Designing a minibinder against 6-carboxy-5,6,7,8-tetrahydropterin synthase

The target is 6-carboxy-5,6,7,8-tetrahydropterin synthase from Halobacteriovoraceae, possibly a single domain of it.

Target sequence: MQKFTSTKLLRGYPCTHRQWKAESHCRFVHGYSRDFYFEFACKELTKEGWVVDFGSFKEIKAWLSHMFDHTFLASHDDPALNHFKQLDKEGIIQLRQLPNAGMEGTAQFVFDQVSKMIDEMTNGRAWVTKVEVRENEKNSAYLENDNPSSERV

Starting binder: GRKLTRRDVRRIARFELPQIRKAMRVARRRGKREAYAELARLRREARRLLRAGRASYAELKDILDDLSVASYLVGYPGIKKLLRLYKYLEQFR

Every structure and outcome here is a computed prediction, and none has been tested by experiment.

1. The first design is I79A + K80Q, in the binder's fourth helix. In the starting binder, I79 rests against target W63, Q113 and M117, while K80 forms a salt bridge with target E59. In what direction, if any, would these mutations move predicted binding? Upward. A79 keeps the same neighbors and adds a backbone hydrogen bond to target Q113, while Q80 leaves E59 for target M117 and M121. A smaller side chain at 79 may let the helix settle closer, but neither mutation is tested alone, so the credit belongs to the pair. This design becomes the current lead.

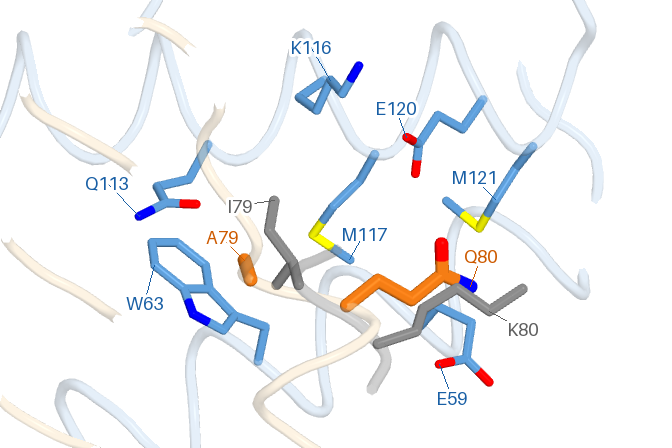
I79A + K80Q near target E59, W63, Q113, M117 and M121, with old side chains in gray, new ones in orange and target residues in blue. Only one of the repeated predictions is pictured each time, with dashes for its possible hydrogen bonds; a bond that most other predictions lack is treated as absent in the text.

2. D65L + R93H changes the binder's third helix and its final residue. D65 hydrogen-bonds to target Q97, and R93 forms a salt bridge with target D88 and hydrogen bonds to the backbone of target D88 and I93. What is the expected outcome relative to the current lead? Binding is likely much impaired. No reliable bound arrangement emerges, so the new contacts cannot be read. Leucine's side chain cannot hydrogen-bond, and histidine is shorter than arginine and mostly uncharged, so either change could be responsible.

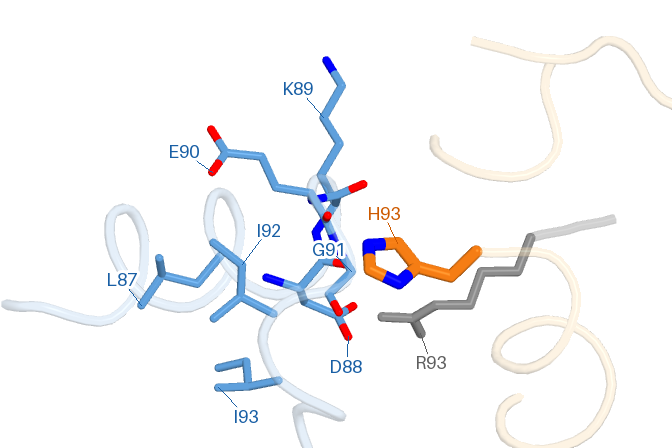
R93H, with the variant overlaid on the earlier design's pose, near target D88, G91 and I93.

3. D62L replaces a third-helix aspartate that lies against target K85 and forms a salt bridge with it. Is predicted binding stronger or weaker? Much weaker. Leucine still touches K85 but cannot pair with its charge. Binder D65 also loses target Q97 and ends up near the like-charged target D88, which suggests that the salt bridge helps hold this helix in position.

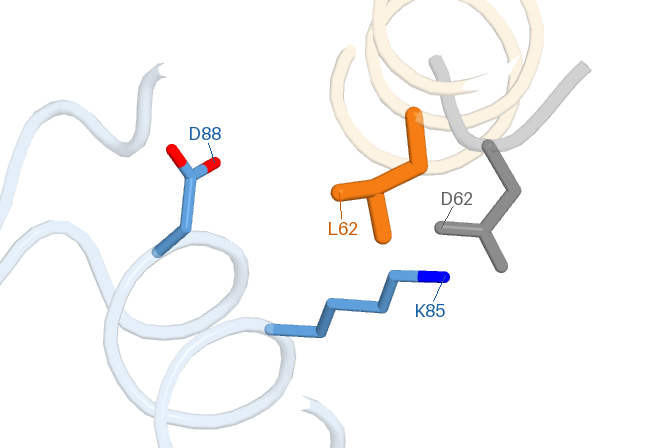
D62L beside target K85 and D88.

4. K61E + Q80D puts an acid in both the third and fourth helices. Binder K61 pairs with target D88 and hydrogen-bonds to the backbone of target L95, though it sits near the positive target R96. Binder Q80 lies against target M117 and M121. Would you agree that this design binds better than the current lead? Disagree; it is predicted to bind far worse. E61 gains a salt bridge to R96 but faces the negative D88, D80 sits near the negative target E120, and the binder's links from D62 to target K85 and from D65 to target Q97 break. Repulsion at either site could contribute.

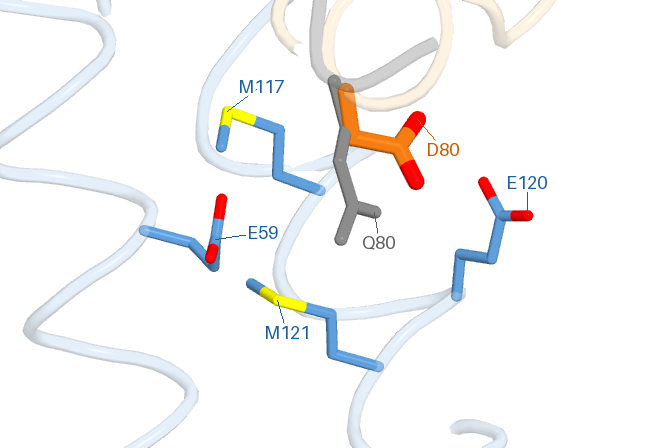
Q80D among target E59, M117, E120 and M121.

5. L73E alters a third-helix leucine that rests on P99, in a loop of the target. Could it cost the binder some of its grip? Yes, the modelled grip loosens. The glutamate only grazes P99, probably because a charged side chain is a poor partner for proline's nonpolar ring.

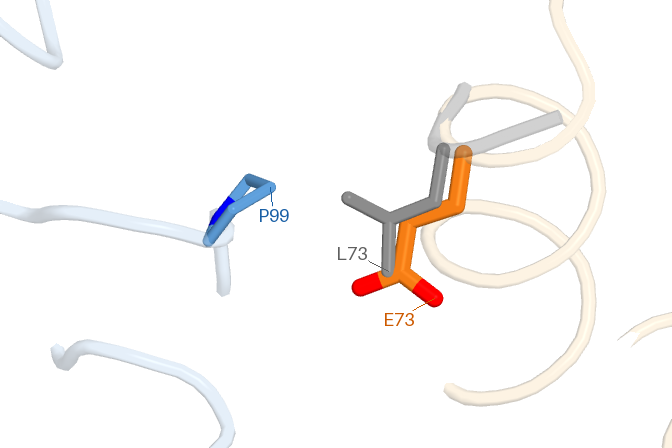
L73E next to target P99.

6. Q80R changes the fourth-helix glutamine that touches target M117 and M121. How would you describe its impact on predicted binding? Positive, most likely. Arginine keeps the contact with M121 and restores the salt bridge to target E59 that the original lysine made. Its long side chain seems able to lie against the methionine while delivering a charge to the glutamate. This design, carrying A79 and R80, is now the current lead.

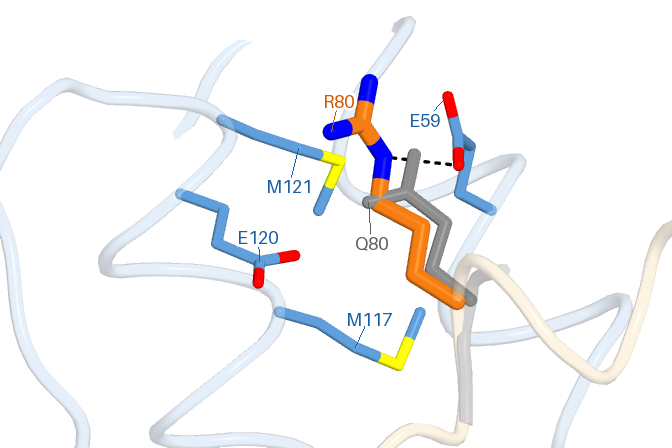
Q80R among target E59, M117, E120 and M121.

7. D65E + L73E changes two residues of the third helix. Binder D65 lies against target Q97 and hydrogen-bonds to it, and binder L73 rests on target P99. Which way, if any, would predicted binding move? Sharply downward. E65 only brushes target L95 and Q97, and E73 barely reaches target H76. Binder K61 also loses its hydrogen bond to the L95 backbone, so the helix appears less well seated. L73E was unfavorable in the previous lead, but this design cannot divide the blame.

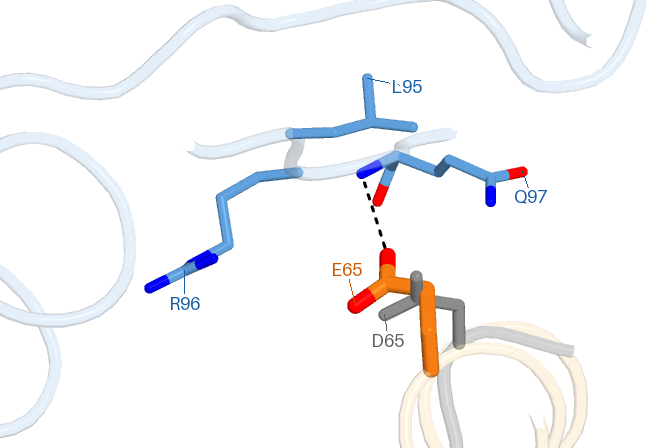
D65E beside target L95, R96 and Q97.

8. Y86H replaces a fourth-helix tyrosine that leans on target H66. What outcome do you expect relative to the current lead? Binding is predicted to be greatly impaired. Histidine still touches H66, and the contacts do not explain so large a drop. Tyrosine's bigger ring may simply cover this spot better.

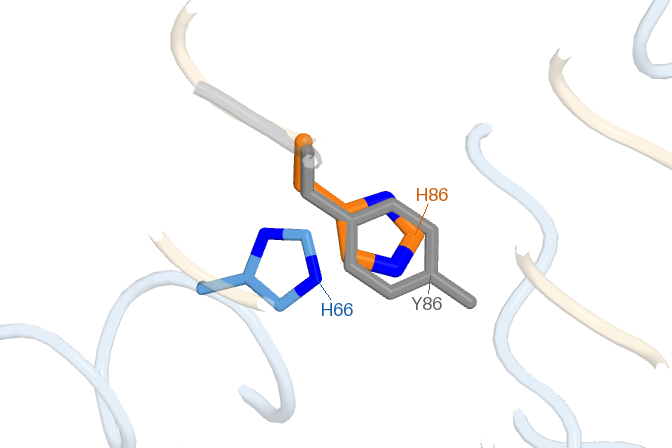
Y86H next to target H66.

9. D65E, now alone, lengthens the acid that hydrogen-bonds to target Q97 by one carbon. Which word fits the predicted binding, stronger or weaker? Weaker, by a wide margin. E65 turns to form a salt bridge with target R96, and binder D66 takes up with target Q97 and K85. Meanwhile, binder D62 loses its salt bridge to K85, and binder R93 loses its hydrogen bond to the target's D88 backbone. The likely lesson is that length matters here: keeping the charge does not preserve the surrounding polar network.

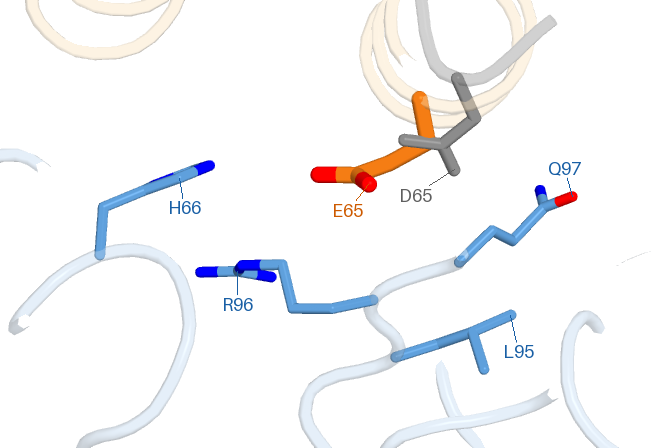
D65E with target H66, L95, R96 and Q97.

10. R80H replaces the binder arginine that pairs with target E59 and lies against target M121. Would you agree that this makes a better binder than the current lead? Disagree; it is expected to bind worse. H80 touches target K116 and M117 and hydrogen-bonds to target E120, which also gains a salt bridge from binder K81. These contacts apparently do not make up for losing E59 and M121. Like glutamine, histidine lacks arginine's reach and dependable positive charge.

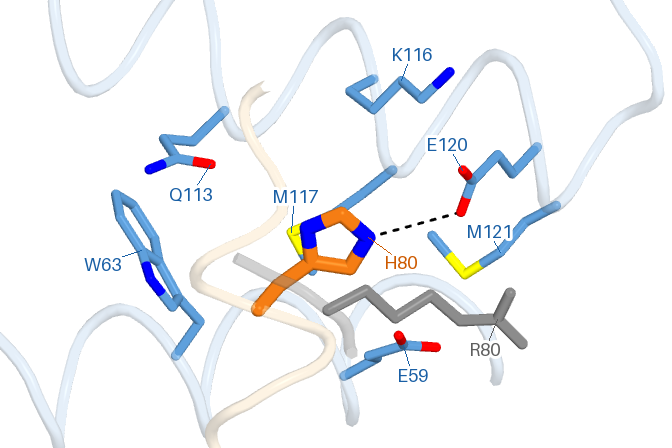
R80H among target E59, K116, M117, E120 and M121.

11. Y76P + K81R changes the loop between the binder's third and fourth helices, along with a residue in the fourth. Y76 lies against target K116, while K81 only grazes target E120. Could these mutations cost the binder some grip? Yes, the predicted grip loosens greatly. Neither new residue keeps a stable contact with the target. Binder L73 also leaves target P99, and binder P77 leaves target Q113 and K116. Proline restricts the backbone and may reshape the loop, though its effect cannot be separated from that of K81R.

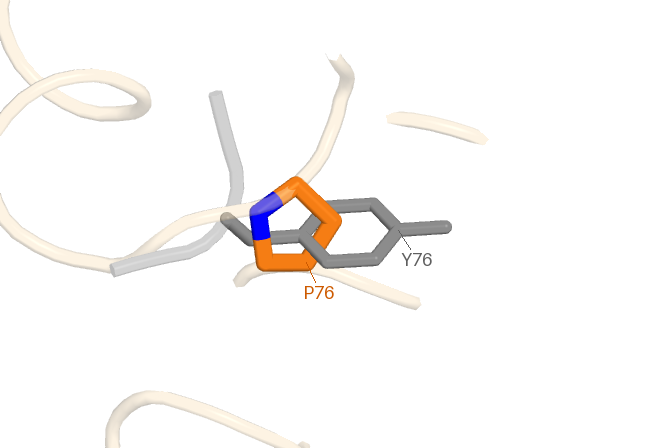
Y76P, with the old binder overlaid on the new pose and no target residue near enough to draw.

12. D62L returns, this time in the lead that carries R80, where binder D62 still forms a salt bridge with target K85. How would you describe its impact on predicted binding? Negative, most likely. Leucine touches target K85, D88 and K89, and binder D66 steps in to pair with K85, but binder R93 loses its links to target D88 and I93. In both backgrounds, a nonpolar residue seems to unsettle this charged patch.

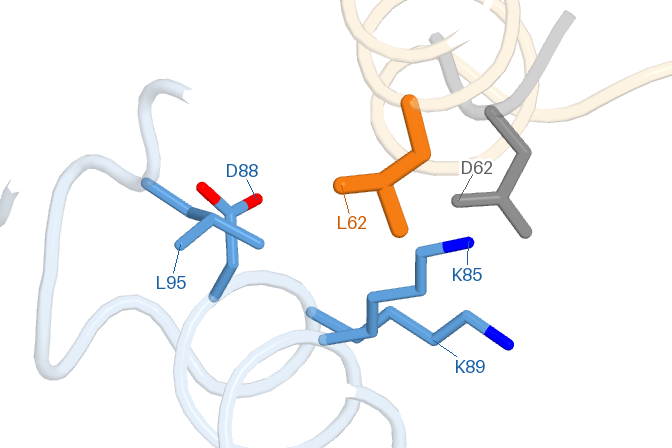
D62L near target K85, D88, K89 and L95.

13. L73Y puts an aromatic ring in place of the binder leucine that rests on target P99. In what direction, if any, would predicted binding move? Downward. Tyrosine still lies against P99, so the contacts give no clear cause. Taken with L73E, the result suggests a preference for a moderately sized, fully nonpolar side chain.

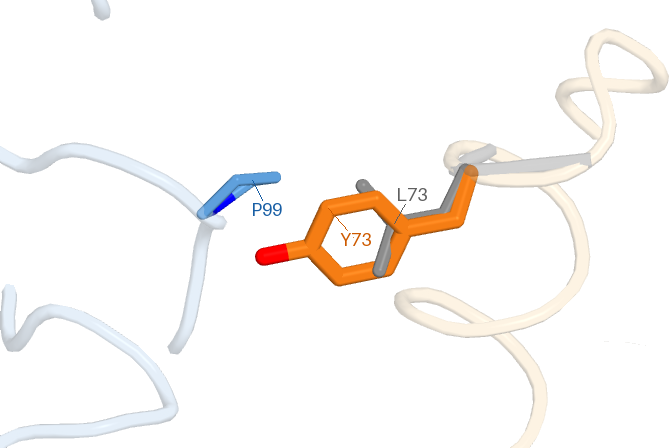
L73Y next to target P99.

14. R84K swaps one positive residue for another at a fourth-helix position with no lasting target contact. What is the expected outcome relative to the current lead? Binding is likely comparable. Lysine makes no lasting contact either, and the charge is unchanged, so the interface probably notices little. The current lead keeps R84.

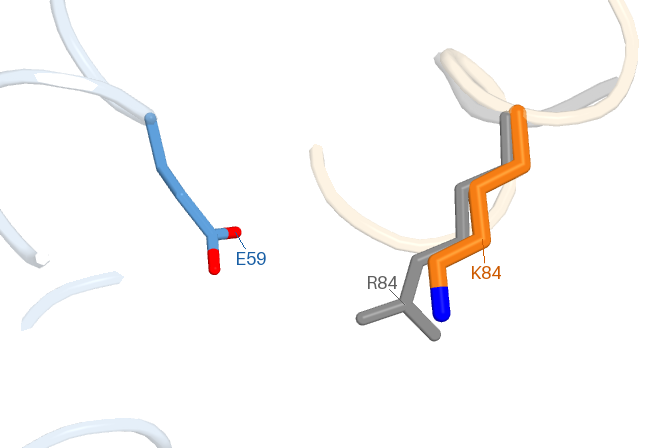
R84K, with target E59 shown.

15. P77I + Y86H changes the binder's loop proline, which touches target Q113 and K116, and the tyrosine that leans on target H66. Is predicted binding stronger or weaker? Weaker. I77 keeps the proline's neighbors and adds target D112, and H86 stays on H66, but the binder's links from D62 to target K85 and from D65 to target Q97 are lost. The drop is milder than with Y86H alone, for reasons the contacts do not reveal, and P77I is never tested by itself.

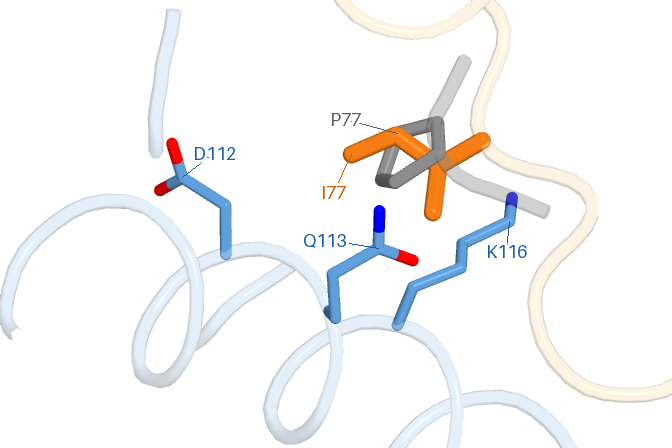
P77I beside target D112, Q113 and K116.

The best design overall is design 6. It differs from the starting binder by I79A + K80R, is predicted to bind better, and has a confidently modelled interface.

Final binder: GRKLTRRDVRRIARFELPQIRKAMRVARRRGKREAYAELARLRREARRLLRAGRASYAELKDILDDLSVASYLVGYPGARKLLRLYKYLEQFR

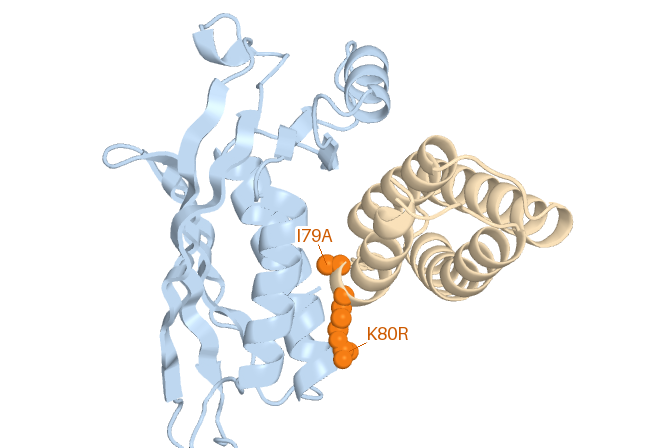
The final complex, with the target in pale blue, the binder in pale orange and the side chains that differ from the start as orange spheres.

Along the binder's third helix, the predictions favor a precisely placed polar network: K61 toward target D88 and the L95 backbone, D62 against target K85, and the short acid D65 on target Q97. The terminal binder R93 also pairs with D88. Further along, they favor leucine at 73 on target P99. Binder V69, on target H76 and Q97, and binder Y72, on target P99, F109, D112 and Q113, also carry the interface, although neither is varied. In the loop, the best design keeps Y76 and P77 against target K116.

On the fourth helix, the favored combination is a small alanine at 79 against target W63, Q113 and M117, a long, positive arginine at 80 reaching target E59 and M121, and tyrosine at 86 on target H66. The unvaried binder L83 covers target A62, W63 and H66, while position 84 accepts either arginine or lysine.

The predictions argue against leucine at 62, a longer acid at 65, glutamate or tyrosine at 73, and histidine at 80 or 86. Acids at 61 and 80, leucine at 65, histidine at 93, proline at 76 and arginine at 81 also warrant caution, though they fare poorly only as members of pairs. In these models, a new salt bridge does not pay when it comes at the expense of the existing network.